Minibinder variants against endoribonuclease YbeY

The target is endoribonuclease YbeY from unclassified Gemmatimonadota.

Target sequence: MRPGTRRARQARADELMRVAKRVLAWERAPARSHVDITLLPAAAMRRANRRATGRRGLTDVIAYTLPQPDGQLLGDVYICPDAAAEAARNGTGLREELVRLAVHGTLHVLGYDHPAGTGRTRSRMWQLQERYVKRLLR

Starting minibinder: SDYDEIFEDIYKLFLDIVGGKLDEKQVLEEMKKFKKKVDALKDPKQRAIAQKILEKFVKFYKRRRVAIGLDKGGALSEEEFKREVFN

Predicted starting complex, target first:
Amino acid sequence: MRPGTRRARQARADELMRVAKRVLAWERAPARSHVDITLLPAAAMRRANRRATGRRGLTDVIAYTLPQPDGQLLGDVYICPDAAAEAARNGTGLREELVRLAVHGTLHVLGYDHPAGTGRTRSRMWQLQERYVKRLLR
Amino acid sequence: SDYDEIFEDIYKLFLDIVGGKLDEKQVLEEMKKFKKKVDALKDPKQRAIAQKILEKFVKFYKRRRVAIGLDKGGALSEEEFKREVFN
């Protein structure tokens, strides 16, 4: 693996953490709140998903929140670019889908939720997510 | 307060972990220090809350180690790590 490829992967993770920082600011999270974003290959994400849910399949994002009594939020978000690439096949680019997942994971850290399956894209969380994605991609 | 200090220490440890600044031995030693501070809290309600948060923080760390492939080569299992911190 060339060093430039490793730097490009790190630059992508840093960009997504800046995305998360913007969402935290827009949502007026406590100023010291922090969301860490780690990009995982598919094999690692399958293992992480099995640990998180008991399911064996691949998922695109997993978000954890560490509770703090003073309201400060510490988020630990894992994103799988291979899963994001599969979802992007409907005409969106990989970068846009990664930004969407960073926004989605950060909203979960903030305590937003949505129904599983049908109705997900009609939820308040999804509508807010898409508004932020549009702002970030301008 | 001693209670507020524990959460400041946890915040700083979180940033050091995600920043890649510590190996597993160093994280274990920091968590052992936090456990001692939690046990020393005089208010039982604060002690119970801090204990639960420390438990979730241990789960965070071990899940992260597995996810990024650092759970091999002499690394403690989750059960061993918990035993070292909580016993």

All structures here are computed, so every effect on binding is a prediction rather than a measurement.

Imagine changing lysine 56 to tryptophan and arginine 63 to glutamine in the starting binder, the first parent. How would affinity compare?

Result: Lower predicted affinity. On binder helix 3, Trp56 rests against target Leu66, which the lysine only grazed. Gln63 trades arginine's packing against target Arg51 and Tyr64 for a backbone hydrogen bond with Arg51. The binder shifts, and its Phe14 loses target Leu66. Neither mutation can be blamed alone.

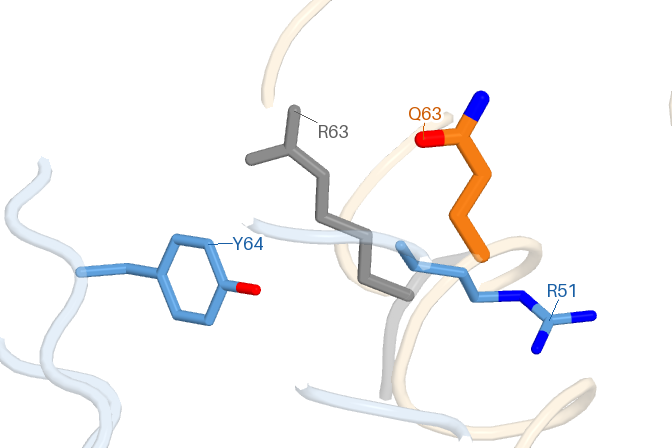
Arginine 63 to glutamine near target Arg51 and Tyr64, with the old side chain gray, the new one orange and target residues blue. Dashes in these pictures mark polar contacts in a single prediction; only those that persist from model to model count as bonds in the text.

Is the design with arginine 64 to methionine predicted to be the better binder?

Result: No, predicted worse. Binder Arg64, on helix 3, forms a salt bridge with target Asp36 and a hydrogen bond with Thr38. Methionine can make neither, which probably explains the loss, and settles against target Ala52 and Tyr78 as the binder moves.

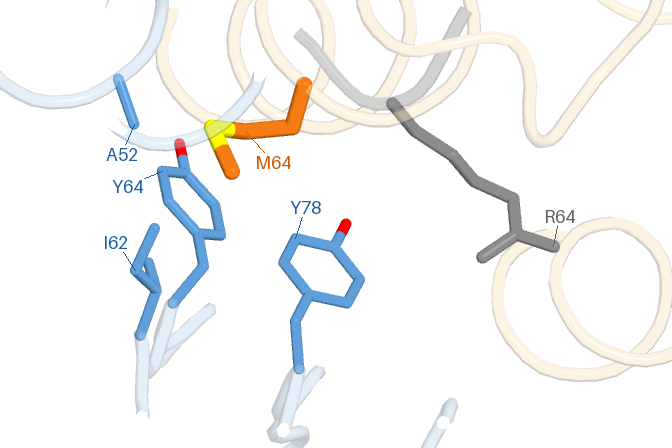
Arginine 64 to methionine near target Ala52 and Tyr78, with the old binder superimposed on the new pose.

What do tyrosine 3 to valine and leucine 15 to asparagine do to the interaction?

Result: They are predicted to loosen it greatly. In the parent's helix 1, Tyr3 lies against target Pro69 and Leu15 against target His34. Smaller or more polar side chains may give up that packing, but this design cannot be placed reliably on the target, so its contacts are unknown.

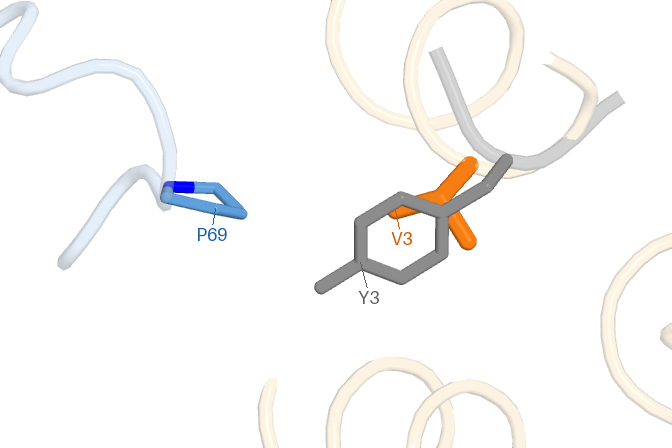
Tyrosine 3 to valine near target Pro69, with the variant superimposed on the parent's pose.

Say we engineer phenylalanine 14 to glutamine into the binder. Gain, loss, or no real change?

Result: A large predicted loss. Phe14, on binder helix 1, nestles against Leu66 and Leu74 on the target's strands. Polar glutamine is probably a poor partner for these leucines, though there is no dependable model of the new complex.

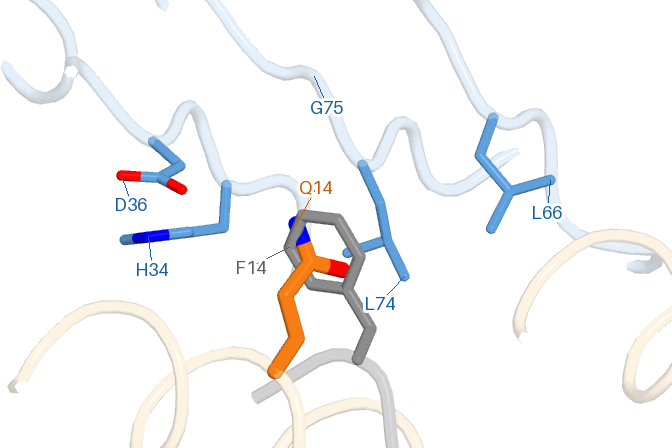
Phenylalanine 14 to glutamine near target Leu66 and Leu74.

Imagine a design that differs from the parent only by glutamate 78 to leucine. How would its affinity compare?

Result: Comparable predicted affinity, so the parent stays. Glu78, on binder helix 4, pairs with target Arg51, while leucine finds no lasting contact. This salt bridge appears dispensable.

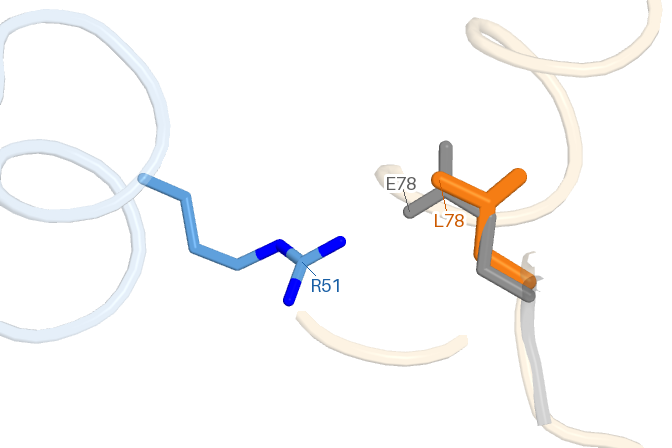
Glutamate 78 to leucine near target Arg51.

Does glutamate 8 to methionine make a better binder?

Result: No, predicted comparable. On binder helix 1, Met8 lies along target Arg32 in place of a salt bridge, and binder Tyr11 loses its hydrogen bond to that arginine's backbone. Either the packing compensates or those polar contacts contribute little.

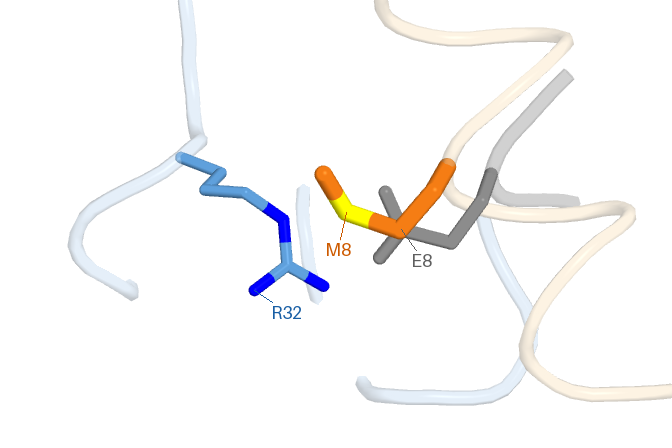
Glutamate 8 to methionine near target Arg32.

What does phenylalanine 14 to tryptophan do to the interaction?

Result: It is predicted to loosen it. The larger ring keeps target Leu74 but exchanges Leu66 for charged Asp76, suggesting a poorer fit to the hydrophobic patch. Binder Phe60 gains contact with target Tyr64, Thr65 and Leu74, apparently without making up the difference.

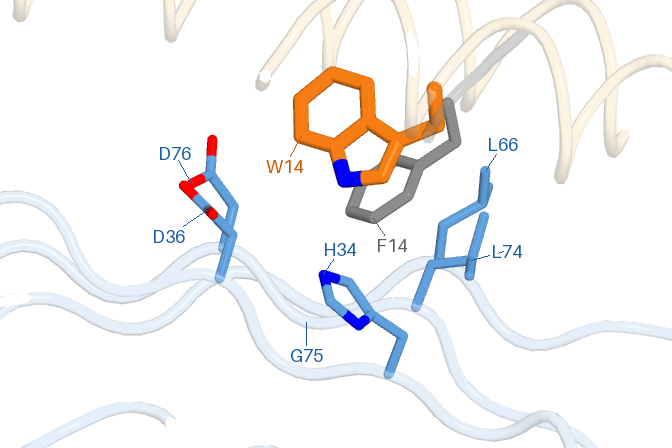
Phenylalanine 14 to tryptophan near target Leu66, Leu74 and Asp76.

Say we combine tyrosine 11 to glutamate with phenylalanine 14 to tyrosine. Gain, loss, or no real change?

Result: A predicted loss. On binder helix 1, Glu11 forms a salt bridge with target Arg32 and a hydrogen bond with Gln72, giving up tyrosine's contact with Leu74 and its bond to the Arg32 backbone. Binder Tyr14 bonds to the backbone of target Asp36 and Gly75 but leaves Leu66. Binder Phe60 also leaves that leucine, and binder Glu8 loses its salt bridge. The new polar contacts seem not to repay these losses.

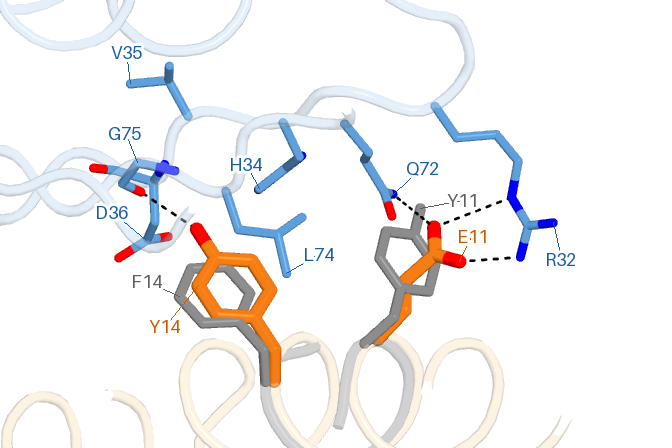
Tyrosine 11 to glutamate and phenylalanine 14 to tyrosine near target Arg32, Asp36, Gln72 and Gly75.

Imagine phenylalanine 14 to tyrosine on its own. How would affinity compare with the parent's?

Result: Much lower predicted affinity. Tyr14 keeps target Leu66 and Leu74, adds His34 and hydrogen bonds to the Gly75 backbone, so the contacts do not explain the drop. Burying the hydroxyl may cost more than its bond returns. The previous design's milder loss suggests that binder Glu11 partly offsets this mutation.

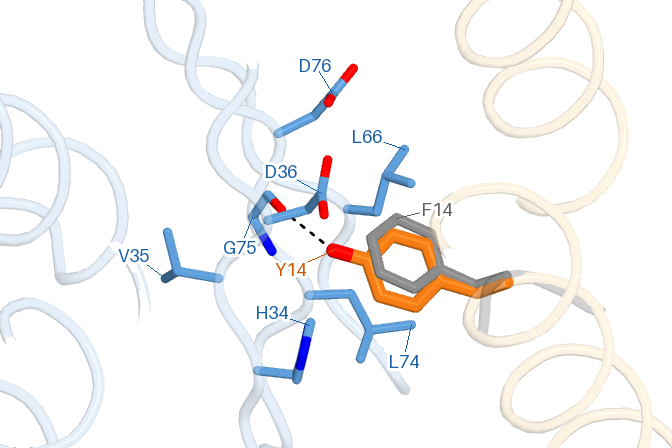
Phenylalanine 14 to tyrosine near target His34, Leu66, Leu74 and Gly75.

Is the design with arginine 63 to tyrosine the better binder?

Result: No, predicted worse. Binder Arg63 lies against target Tyr64 and Arg51, despite sharing the latter's charge. Tyrosine turns to target Ala52, Ile62 and Tyr78, and binder Glu78 loses its salt bridge. Both designs that replace Arg63 fare worse, so its packing may outweigh the repulsion.

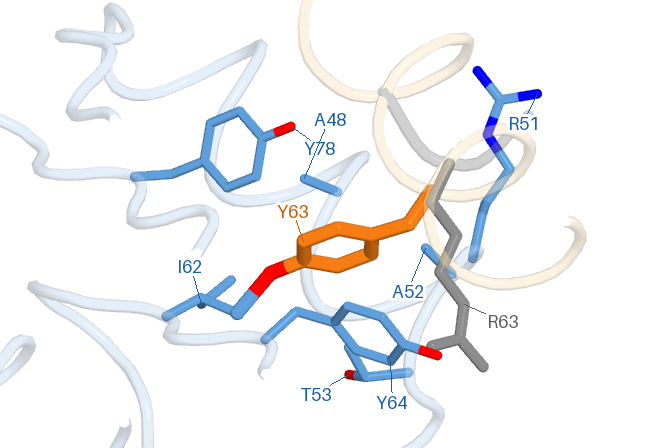
Arginine 63 to tyrosine near target Arg51, Ala52, Ile62, Tyr64 and Tyr78.

What does lysine 62 to leucine do to the interaction?

Result: It is predicted to tighten it, and this design becomes the parent. Both side chains, on binder helix 3, merely brush target Arg51, so contacts offer no explanation. Removing a positive charge near that arginine may help, as may leucine's preference for helices.

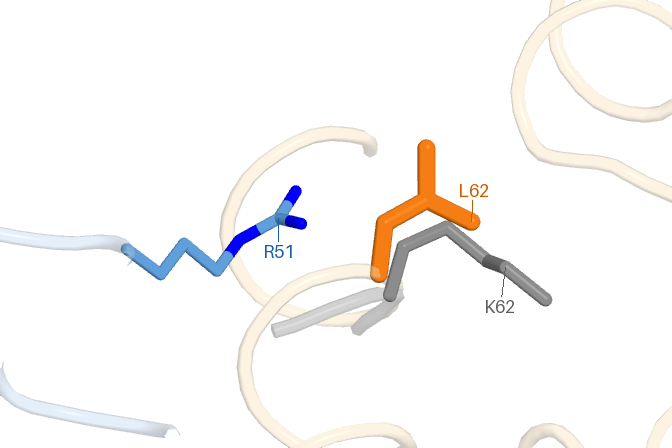
Lysine 62 to leucine near target Arg51.

Say we engineer lysine 59 to glutamate and isoleucine 68 to leucine into this parent. Gain, loss, or no real change?

Result: A predicted gain, and both helix 3 mutations carry forward. Lys59 had no stable partner, whereas Glu59 forms a salt bridge with target Arg51. Leu68, like isoleucine, only skims target Thr38 and Leu40, and now Arg47 too. Binder Val66 gains packing against target Arg47 and Arg51, and binder Ala67 a backbone hydrogen bond with Arg47, while binder Phe57 loses target Leu66. Charge pairing is a plausible cause, but neither mutation is tested alone.

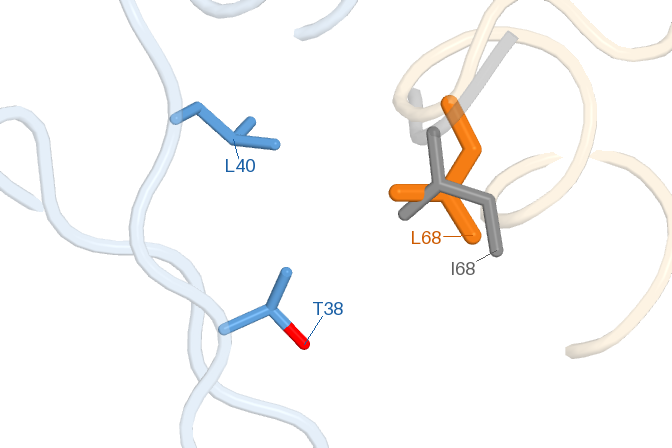
Isoleucine 68 to leucine near target Thr38 and Leu40.

Imagine the new parent with phenylalanine 60 to histidine and leucine 62 to alanine. How would its affinity compare?

Result: Lower predicted affinity. On binder helix 3, His60 hydrogen bonds to target Asp76 and meets Tyr64, but abandons Leu66. Ala62, like leucine, hardly reaches target Arg51. Binder Phe14 also loses target Leu66, and binder Tyr3 loses target Pro69. Reduced hydrophobic packing may be responsible, though either mutation could contribute.

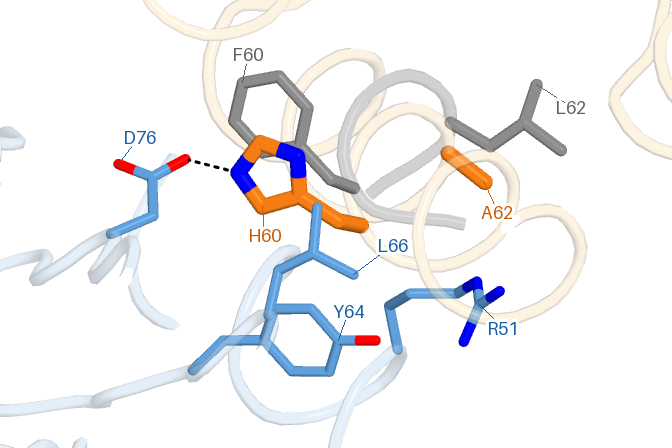
Phenylalanine 60 to histidine and leucine 62 to alanine near target Arg51, Tyr64, Leu66 and Asp76.

Does alanine 48 to lysine make a better binder?

Result: No, predicted comparable, and it is not kept. Neither side chain at this position on binder helix 3 stays in contact with the target, which probably explains the tolerance.

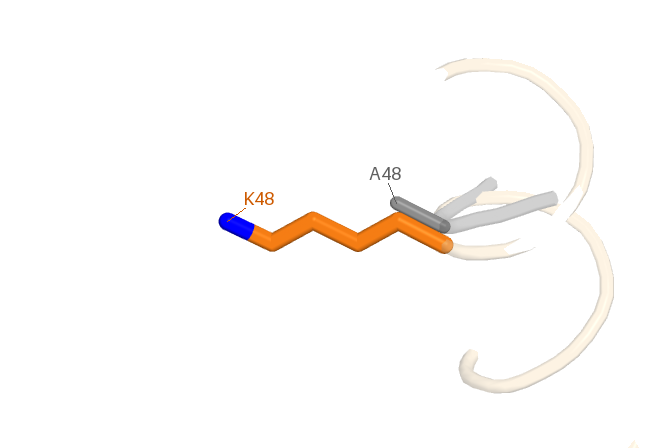
Alanine 48 to lysine, with no target residue near enough to draw.

What does phenylalanine 14 to isoleucine do to the interaction?

Result: It is predicted to loosen it sharply. In this parent, Phe14 sits against target Asp36, Leu66 and Leu74, while the shorter isoleucine scarcely reaches the leucines. Binder Tyr11 also lets go of target Arg32, and binder Leu15 of target His34. Hydrophobicity alone seems insufficient without the ring's shape and reach.

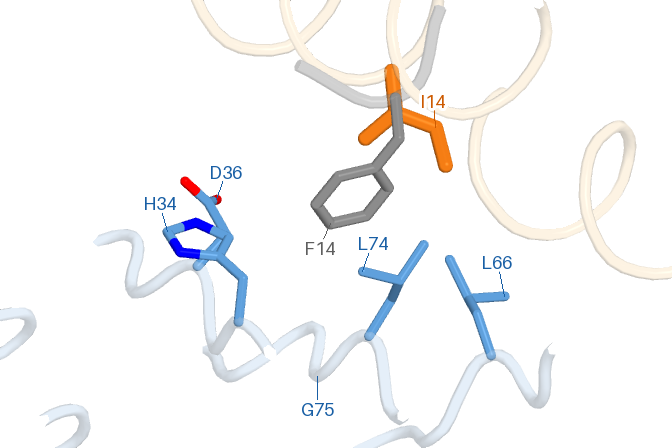
Phenylalanine 14 to isoleucine near target Asp36, Leu66 and Leu74.

Say we introduce phenylalanine 7 to isoleucine and leucine 68 to phenylalanine. Gain, loss, or no real change?

Result: A predicted loss. Ile7, on binder helix 1, keeps the contact with target Pro69, and Phe68 meets target Thr38 more fully than leucine did. Binder Phe14 exchanges target Asp36 for His34. These changes do not clearly explain the loss or assign it to either mutation.

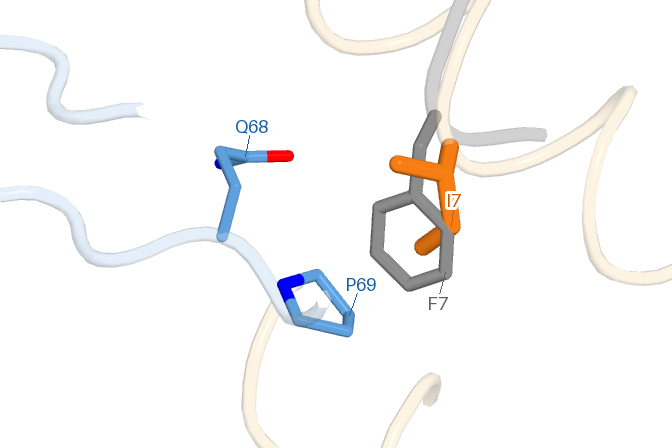
Phenylalanine 7 to isoleucine near target Gln68 and Pro69.

Imagine the parent with isoleucine 53 to tryptophan and valine 66 to glutamate. How would its affinity compare?

Result: Predicted affinity is roughly unchanged, so the parent stays. On binder helix 3, Trp53 trades target Pro69 for Leu66, Gln68, Leu74 and a hydrogen bond to the Pro67 backbone. Binder Glu66 forms a salt bridge with target Arg51, but it and binder Ala67 lose their hold on target Arg47. Gains and losses may cancel.

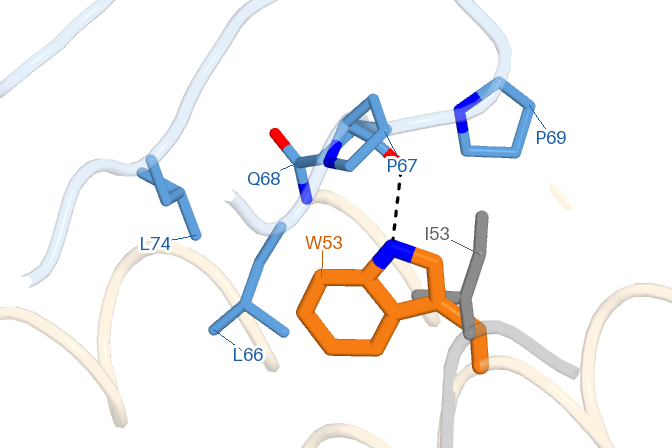
Isoleucine 53 to tryptophan near target Leu66, Pro67, Gln68, Pro69 and Leu74.

Is the design with phenylalanine 60 to isoleucine the better binder?

Result: Yes, predicted better, and it is kept. Ile60 retains target Leu66 and exchanges charged Asp76 for Tyr64, plausibly a better neighbor for a nonpolar side chain. His60 also reached that tyrosine, but was polar and lost the leucine. Elsewhere, binder Ile53 gains target Leu66 and binder Phe7 gains target Gln68, while binder Phe14 trades target Asp36 and Leu66 for Gly75, so wider repacking may contribute.

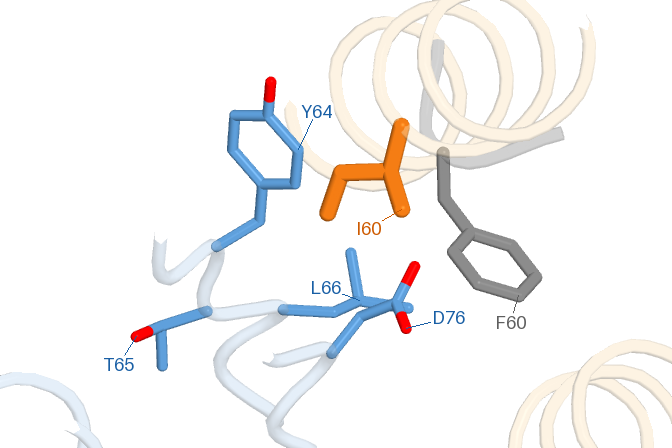
Phenylalanine 60 to isoleucine near target Tyr64, Leu66 and Asp76.

The best design overall combines lysine 59 to glutamate, phenylalanine 60 to isoleucine, lysine 62 to leucine and isoleucine 68 to leucine. It is predicted to bind far better than the start, with a confidently modeled interface.

Final sequence: SDYDEIFEDIYKLFLDIVGGKLDEKQVLEEMKKFKKKVDALKDPKQRAIAQKILEKFVEIYLRRRVALGLDKGGALSEEEFKREVFN

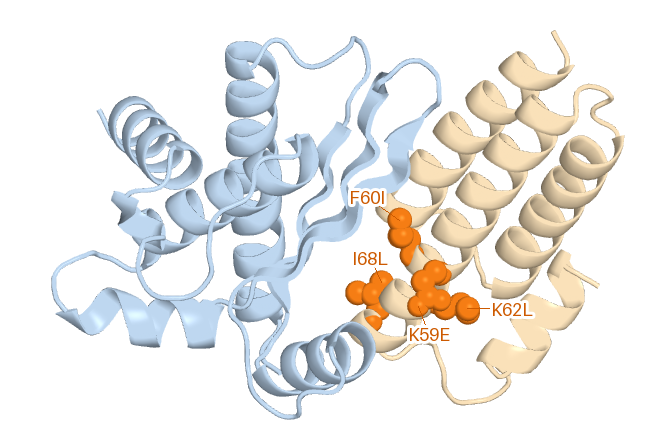
The final complex, with the target pale blue, the binder pale orange and side chains that differ from the start as orange spheres.

What does this target want from a binder? The predictions favor well-fitted nonpolar side chains over the target's Tyr64, Leu66, Pro69 and Leu74. The clearest preference is for phenylalanine at binder position 14, where tryptophan fares worse and glutamine, isoleucine or tyrosine alone far worse. At binder position 60, isoleucine beats phenylalanine. Binder Tyr3, Phe7, Tyr11 and Leu15 extend the packing and seem worth keeping, although each is changed only alongside another mutation.

Around that patch, the predictions favor keeping binder Arg63 for its packing and Arg64 for its reach to target aspartates, Asp36 at the start and Asp76 in the final design. Near target Arg47 and Arg51, they favor replacing binder lysines with Leu62 and Glu59, the latter tested only together with Leu68. Binder positions 8, 48 and 78 tolerate the substitutions tried. Above all, the predictions discourage trading snug hydrophobic packing for extra hydrogen bonds.